# Tuning a nanobody against Rotaria leucine-rich repeat-containing protein 57

A tryptophan near the end of the target chain was the landmark of this site, its broad indole ring surrounded by side chains from a nanobody (VHH). The target was leucine-rich repeat-containing protein 57 from Rotaria, possibly a single domain of it.

Target sequence: MVNLKNLSVRNNQIAQLPDCFGQLKKLENIQLAQNQLRSLPSSFASLNSLRQLVLSNNSFTTIPESILKLTNLQLLDLSSNQITQIPDQIQAIQVDELNLNDNRIAKISEHIRLCPRLKTLRIDRNNLALDTIPAGLLTDSNLSLLSYEGNRFDAKAFQGKEGYEQVIANWLI

Starting nanobody: EVQLVESGGGLVQTGDSLRLSCAASGSLDGVDLAAWFRQAPGKQRELVARVFSSGRTDYADFAKVRFTISRDTAKQTVYLQMSSLRPEDTAVYYCAVIKGGNQYWGQGTQVTVSS

A model of the two together, with the target as the first chain:
Amino acid sequence: MVNLKNLSVRNNQIAQLPDCFGQLKKLENIQLAQNQLRSLPSSFASLNSLRQLVLSNNSFTTIPESILKLTNLQLLDLSSNQITQIPDQIQAIQVDELNLNDNRIAKISEHIRLCPRLKTLRIDRNNLALDTIPAGLLTDSNLSLLSYEGNRFDAKAFQGKEGYEQVIANWLI
Amino acid sequence: EVQLVESGGGLVQTGDSLRLSCAASGSLDGVDLAAWFRQAPGKQRELVARVFSSGRTDYADFAKVRFTISRDTAKQTVYLQMSSLRPEDTAVYYCAVIKGGNQYWGQGTQVTVSS
């Protein structure tokens, strides 16, 4: 149905989406949690009405390129995947909230500070060391929420980073 | 995971003082921020006061002189001492914390100030 606004296909062992999926141009909300996805078809870049995309509990090892150009996307949930880094291309992402909790992230590109609308970044339970977190994430950031627990540093160590208090202070917005 | 329970609200008279308490499940050690918010009927929630992990405090303009936020780490409790209460302070008061960068909220306690 090309007029669908909401689609939910969770917990269905789906390993791959067909390319024709991109014909569903009216989709605003997609729930695909708890499948076996490793990629998205390139036609996902055509889903210009999409506001929320939930891909938690899948098998992604990288952030899918096709979603980086979605200008109306507000929330991307990639939690509980196997992603190992946040790459330079992240600067193109248009979301307000990016959930990368429960991945294997050990590297974050400094280009994260260039994300135009990012307000909430969740990186709990990854593999980050304190010195791998780019300074610009905190000092040049418009973030109002940055979750960080369960990495290779404790809260006291993180709270000593330059720019930390400004990010926490933005929380009220 | 943190659970927060507010107490100490009630009906008081203009000019009275009141101390709100926010009991946390588990430890408040290492929290990023603790805060009190309030929401009057028909209005948006607004910050009252906050205290950062560094000990720095911020207050809304209406609260700067009359209210004090504090933490008691031995009791795992956040307080809001309110003095010189006015009818416009009538609201539900919510405790909130940020721990590990995640936000936790209590369910609120009602404060009603009569003239």
């Amino acid at each position: 149905m090309v007029n669908l606004k909401n689609l939910s296909v969770r917990n269905n062992q789906i390993a791959q989406l067909p390319d024709c999926f991109g014909q569903l141009k009216k989709l605003e909300n997609i729930q695909l949690a708890q499948n076996q996805l490793r990629s998205l078809p390139s036609s996902f870049a055509s889903l210009n009405s999409l506001r929320q995309l939930v891909l938690s509990n899948n098998s992604f090892t990288t952030i899918p390129e096709s979603i980086l150009k979605l200008t109306n996307l507000q929330l991307l949930d990639l939690s509980s995947n196997q992603i190992t880094q946040i790459p330079d291309q992240i600067q193109a992402i248009q979301v307000d909230e990016l959930n990368l909790n429960d991945n294997r992230i050990a590297k974050i590109s400094e280009h994260i500070r260039l994300c135009p609308r990012l307000k909430t970044l969740r990186i709990d339970r990854n593999n980050l060391a304190l010195d791998t977190i780019p300074a610009g994430l905190l000092t040049d950031s418009n973030l109002s929420l940055l979750s960080y627990e369960g990495n290779r540093f404790d809260a006291k160590a993180f709270q000593g980073k330059e720019g930390y208090e400004q990010v926490i202070a933005n929380w009220l917005i | 995971e943190v659970q927060l329970v507010e107490s100490g609200g009630g009906l008081v008279q203009t000019g009275d003082s009141l101390r709100l308490s926010c009991a946390a499940s588990g430890s408040l050690d290492g929290v990023d921020l603790a805060a009190w918010f309030r929401q009057a009927p028909g209005k948006q929630r607004e910050l009252v006061a906050r205290v950062f992990s560094s000990g720095r405090t911020d207050y809304a303009d209406f609260a700067k002189v009359r209210f004090t936020i504090s933490r008691d780490t031995a009791k795992q409790t956040v307080y809001l001492q309110m003095s010189s209460l006015r009818p416009e302070d009538t609201a539900v008061y919510y405790c909130a914390v940020i721990k590990g960068g995640n936000q936790y909220w209590g369910q609120g306690t009602q404060v009603t100030v009569s003239s």

All structures were predicted, and all binding effects were computed from those models rather than measured. Numbering runs sequentially along each chain, without an antibody numbering scheme.

That tryptophan, target W171, met the binder's L33 in CDR1, F37 and W105 in the framework, and A96, I98 and Q103 in CDR3. Nearby, CDR2 lay against the target's helical E165, I168 and A169.

## D32N and L33N

This mutant placed asparagine at neighboring CDR1 positions. Binder D32 had hydrogen-bonded to target Y148, Q159 and Y164, while L33 had rested on target I168 and W171.

Following these substitutions, the nanobody was predicted to bind more weakly than the starting design. N32 kept the bonds to the tyrosines but lost Q159, N33 only grazed the target, and binder R50 let go of target A169. Losing either the charge or the hydrophobic side chain could have contributed.

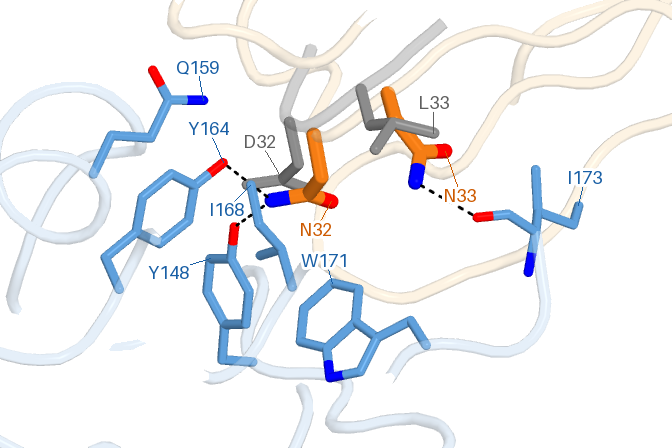
D32N and L33N, with old side chains in gray, new ones in orange, and target residues including Y148, Q159, Y164 and W171 in blue. Only one of the repeated predictions is pictured each time, with dashes for its possible hydrogen bonds; a bond that most other predictions lack is treated as absent in the text.

## G100D

Aspartate replaced the CDR3 residue G100, whose backbone had hydrogen-bonded to the backbone of target Y148.

The G100D mutant was a far weaker predicted binder than the starting design. It could not be placed reliably on the target, so its contacts were unknown. Repulsion from the nearby target E149 was one possible cause.

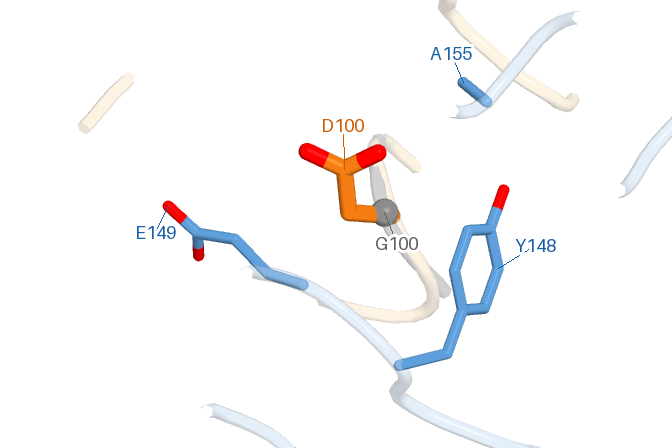
G100D beside target Y148, E149 and A155.

## G101Y

The adjacent glycine became tyrosine. Binder G101 had made only glancing contact with target L145, L146, S147 and Y148.

Introducing G101Y greatly decreased predicted affinity relative to the starting design, and no dependable binding arrangement emerged. A glycine with little contact can still matter: it fits where side chains cannot, and it permits unusual backbone angles. Either property may have been needed here.

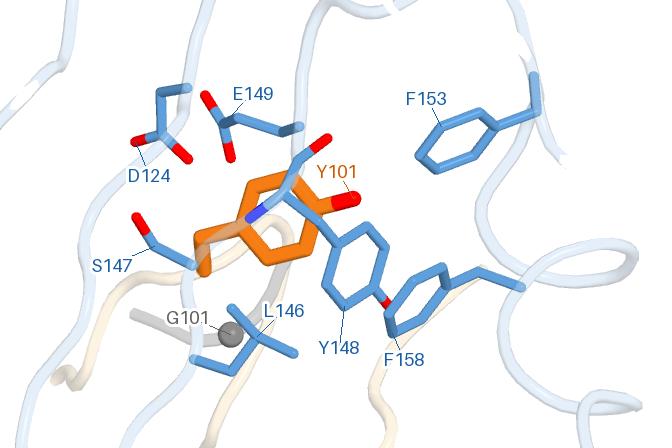
G101Y laid onto the earlier design's pose, near target residues including L146, S147, Y148 and F153.

## G101V

Valine, much smaller than tyrosine, replaced the same glycine alongside target L145 to Y148.

The G101V mutant was modelled as a much worse binder than the starting design, again with an uncertain position on the target. This suggested that even a modest side chain crowded the site or strained the loop.

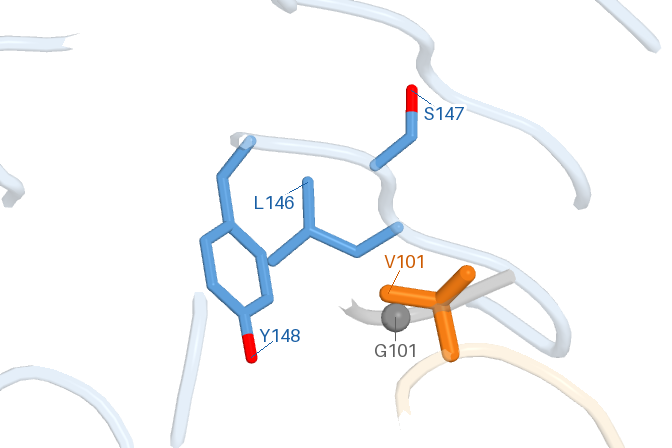
G101V beside target L146, S147 and Y148.

## G100I

Hydrophobic isoleucine replaced binder G100, the backbone partner of target Y148.

With G100I swapped in, the nanobody ended up a weaker predicted binder than the starting design. I100 leaned against target Y148 and E149, but the backbone hydrogen bond disappeared, as did the bond from binder N102 to target D124. Isoleucine branches at its beta carbon, right next to the backbone, and may have pushed the loop out of alignment.

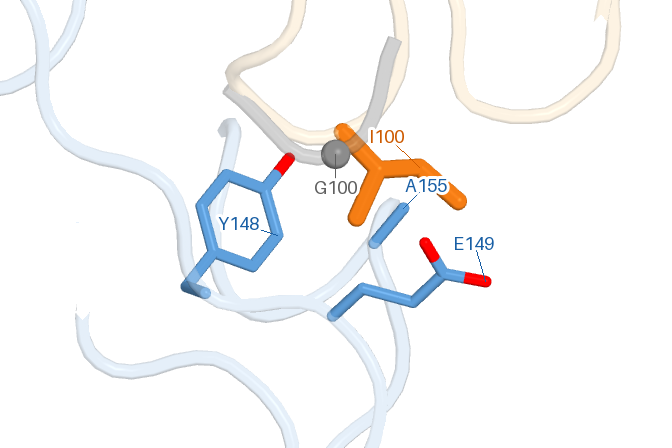
G100I with target Y148, E149 and A155.

## L33Y

Tyrosine replaced binder L33, which had lain against target I168 and W171.

Given L33Y, binding was expected to be essentially unaltered, and the starting design stayed in place. Y33 retained contact with I168 and hydrogen-bonded to the backbone of W171. The new bond may have offset the lost packing against that tryptophan.

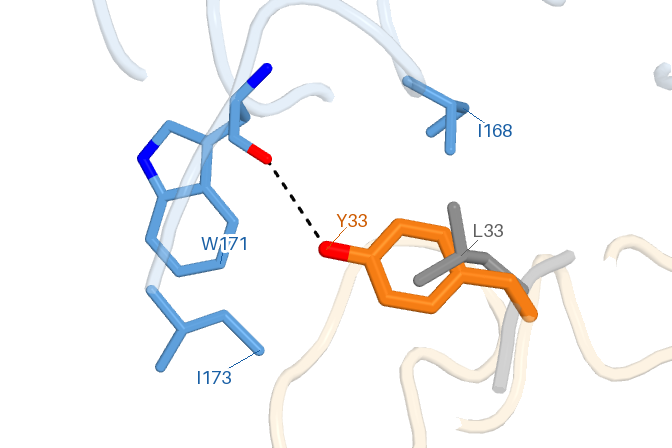
L33Y near target I168, W171 and I173.

## I98D and G101I

These substitutions both fell in CDR3. Binder I98 had nestled against target I168 and W171, and G101 had skimmed target L145 to Y148.

Following the pair, the nanobody was predicted to bind far more weakly than the starting design. No trustworthy complex was available to inspect. A carboxylate would probably suit I98's hydrophobic surroundings poorly, but the earlier mutants suggested that replacing G101 could have been enough.

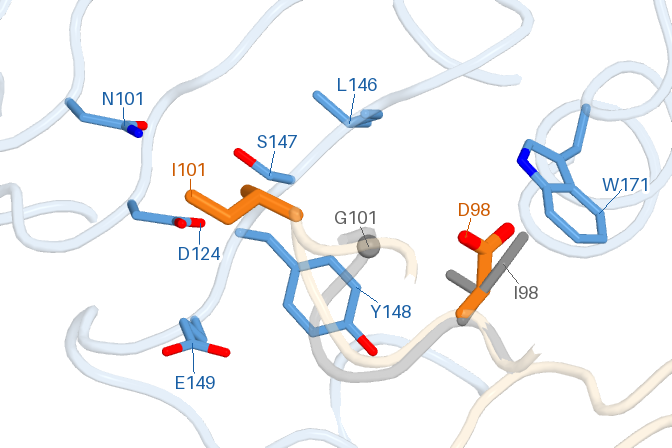
I98D and G101I laid onto the earlier design's pose, near target residues including L146, Y148 and W171.

## D32L

Leucine replaced binder D32, exchanging the carboxylate that had bonded to target Y148, Q159 and Y164 for a hydrocarbon of similar shape.

The D32L mutant was computed to be a far weaker binder than the starting design, and its placement was unresolved. Leucine's side chain cannot accept hydrogen bonds, so the likely cost was the loss of that polar network.

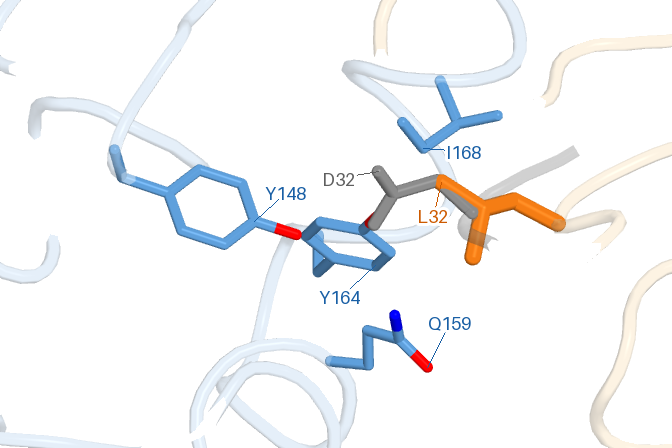
D32L among target Y148, Q159, Y164 and I168.

## G30S and G101N

Small polar residues replaced glycines in CDR1 and CDR3. Binder G30 had bonded through its backbone to target Q159, while G101 had lightly brushed target L145 to Y148.

Introducing G30S and G101N sharply decreased predicted affinity against the starting design, leaving no reliable view of the interface. G30S was never tested alone, but the result fit the idea that position 101 needed glycine.

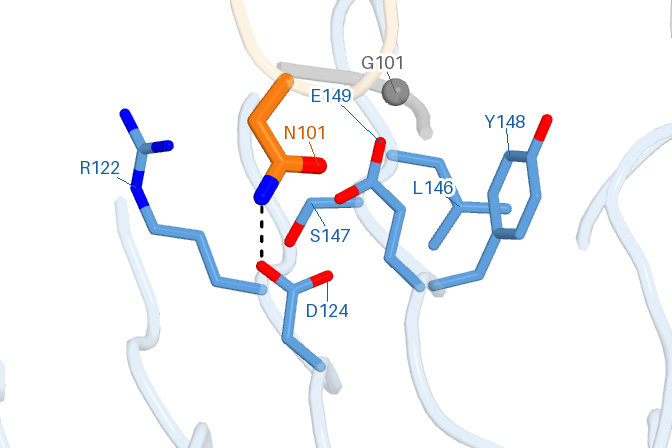
G101N near target R122, D124 and L146 to E149.

## D29S and G30D

This pair moved a negative charge one step along CDR1. Binder D29 had lacked any persistent target contact, and G30 had made its backbone bond to target Q159.

The mutant was a better predicted binder than the starting design and became the best design so far. S29 grazed target K156, D30 preserved the bond to Q159, and the backbone of binder V31 now bonded to Q159 too. The loop may have settled more favorably, although the V31 bond had also appeared with G100I and L33Y without a net gain. Neither substitution could be credited alone.

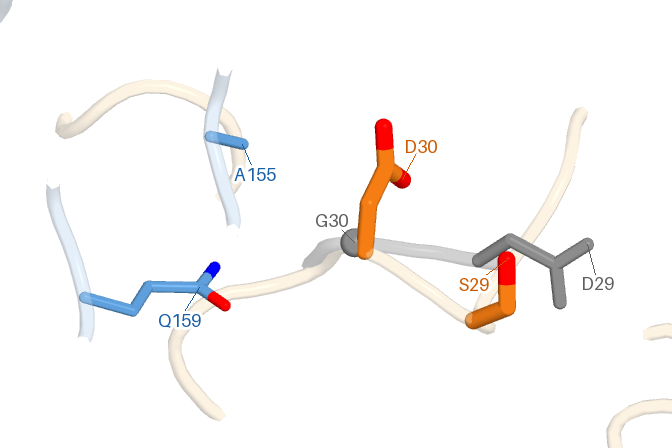
D29S and G30D beside target A155 and Q159.

## Q103E

With D29S and G30D carried forward, glutamate replaced Q103 in CDR3. The glutamine had touched target L145 and W171 and hydrogen-bonded to the latter.

Swapping in Q103E gave a stronger predicted binder, and the substitution was kept. E103 lay against target L145 and L172, without the bond to W171. Binder L33 reached target L172 and binder R50 bonded to the backbone of W171, while some other packing was lost. These mixed exchanges offered no clear explanation for the gain.

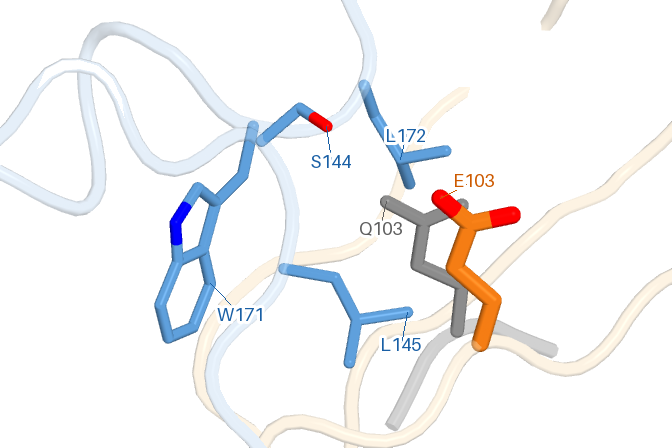
Q103E with target S144, L145, W171 and L172.

## D30Y

Tyrosine replaced binder D30, which by now rested on target A155 as well as bonding through its backbone to Q159.

Given D30Y, expected binding was about level with the best design so far, so D30 stayed. Y30 kept the backbone bond and leaned on target K156, while binder R56 lost its salt bridge to target E165. Position 30 may have tolerated the change because its hydrogen bond needed no particular side chain.

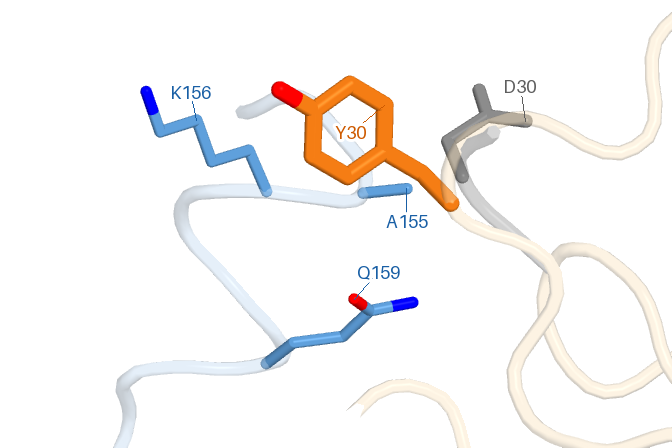
D30Y beside target A155, K156 and Q159.

## I98W

Tryptophan replaced binder I98, then in contact with target W171 and L172.

Following I98W, the nanobody was predicted to bind more weakly than the best design so far. W98 still met W171, but it no longer reached L172, and neither did binder E103 or W105. Although binder L47 picked up contact with L172, the bulky ring probably disturbed a closely fitted cluster.

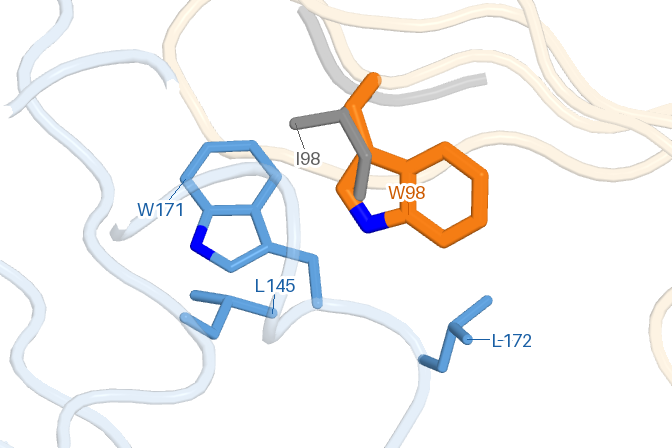
I98W near target L145, W171 and L172.

## N102R

Arginine replaced the CDR3 residue N102, which at this stage hydrogen-bonded to target D124 and E149.

The N102R mutant was scarcely different from the best design so far in predicted binding and was not kept. R102 formed a salt bridge with D124 but also approached the target's positively charged R122 and R125. Attraction and repulsion may have roughly cancelled, a reason to examine all the charges around a prospective salt bridge.

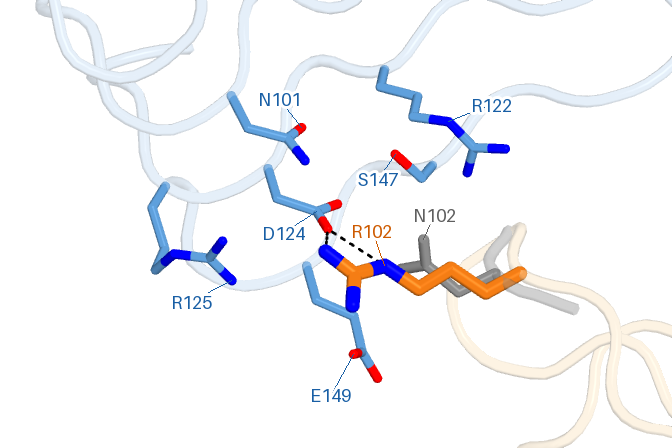
N102R among target residues including R122, D124, R125 and E149.

## L33A

Alanine shortened binder L33, which now sat against target W171 and L172.

Introducing L33A left predicted affinity about unchanged, and leucine was retained. A33 only just reached target I168, but binder D32, F37 and R50 regained packing with target I168, W171 and A169, respectively. Together with L33Y, this suggested that leucine was dispensable here, perhaps because its neighbors could adjust.

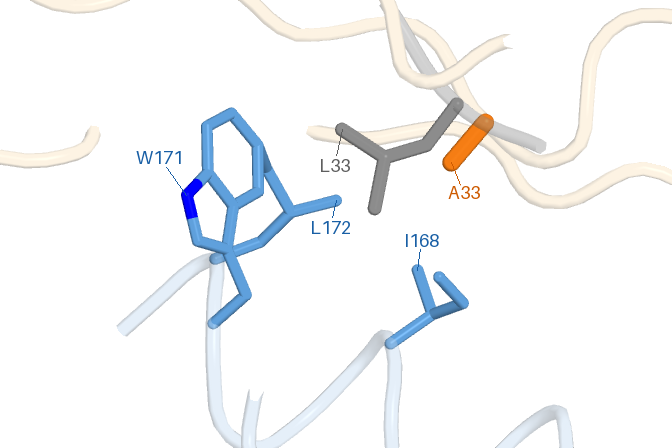
L33A near target I168, W171 and L172.

## G100L

Leucine replaced binder G100, which still shared a backbone hydrogen bond with target Y148.

The G100L mutant was modelled as a better binder than the best design so far and took its place. L100 preserved the backbone bond while adding side-chain contact with target Y148, E149 and A155. Leucine is uncharged, unlike aspartate, and branches farther from the backbone than isoleucine, which may have let it cover this surface without displacing the loop. Those earlier mutants were made in the starting design, however, so the comparison was imperfect.

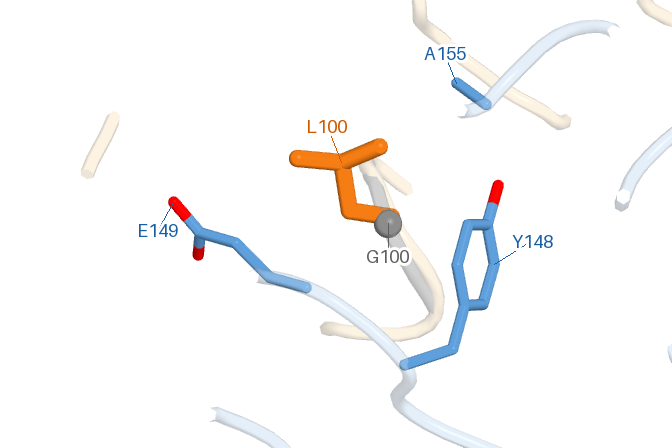
G100L beside target Y148, E149 and A155.

## S53A

In CDR2, alanine replaced binder S53, which had rested against target Q159.

With S53A swapped in, predicted binding ended up much like that of the best design so far, and serine stayed. A53 maintained the contact, although binder D30 lost its backbone bond to Q159. The serine hydroxyl apparently contributed little.

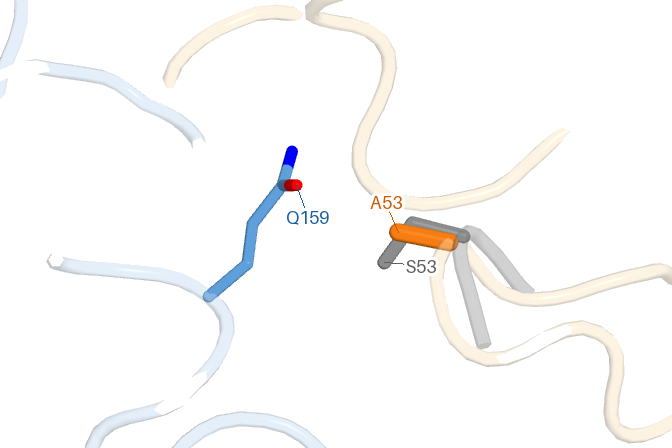
S53A next to target Q159.

## R50Q and L100V

This mutant altered CDR2 and CDR3 together. Binder R50 had touched target A169 and bonded to its backbone, while L100 had bonded to target Y148 and covered Y148, E149 and A155.

Given R50Q and L100V, binding was expected to be diminished, and neither was kept. Q50 hardly reached A169, and V100 held the backbone bond but lost A155. A new salt bridge from binder E103 to target R122 did not make up the difference. Shorter reach at either position could have explained the decline.

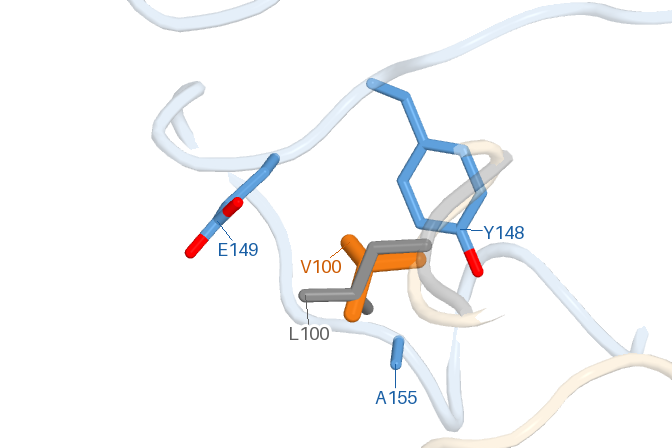
L100V with target Y148, E149 and A155.

## The final design

The overall best design carried D29S, G30D, G100L and Q103E. Its predicted binding was far better than the starting design's, and its interface was modelled with confidence.

Final sequence: EVQLVESGGGLVQTGDSLRLSCAASGSLSDVDLAAWFRQAPGKQRELVARVFSSGRTDYADFAKVRFTISRDTAKQTVYLQMSSLRPEDTAVYYCAVIKLGNEYWGQGTQVTVSS

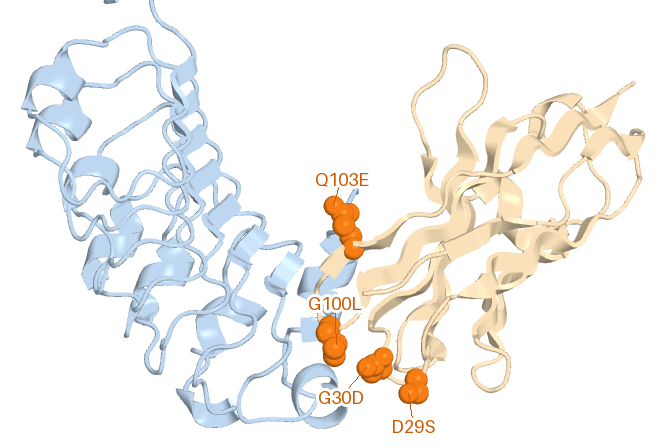
The whole final complex, with the target in pale blue, the binder in pale orange and side chains that differ from the start as orange spheres.

## What this target wants from a binder

The predictions favored a hydrophobic cradle around target W171, formed by binder L33, F37, I98 and W105. They also favored glutamate at 103, which hydrogen-bonded to W171 in the final model. Position 33 accepted alanine or tyrosine, whereas 98 did better with isoleucine than with tryptophan.

Around target Y148, Q159 and Y164, the models preferred aspartate at binder position 32, accompanied by the S29 and D30 pair. In CDR3 they favored leucine at 100, which added packing while keeping its backbone bond, followed by glycine at 101. In CDR2, R50 held target A169, F52 covered the helix, and S54 and R56 engaged target E165, although none of these was tested alone.

The predictions argued against a hydrophobic residue at binder position 32 and against aspartate or isoleucine at 100, and they showed no benefit from positive charge at 102. The most consistent warning concerned G101: every mutant that gave it a side chain was predicted to bind far more weakly.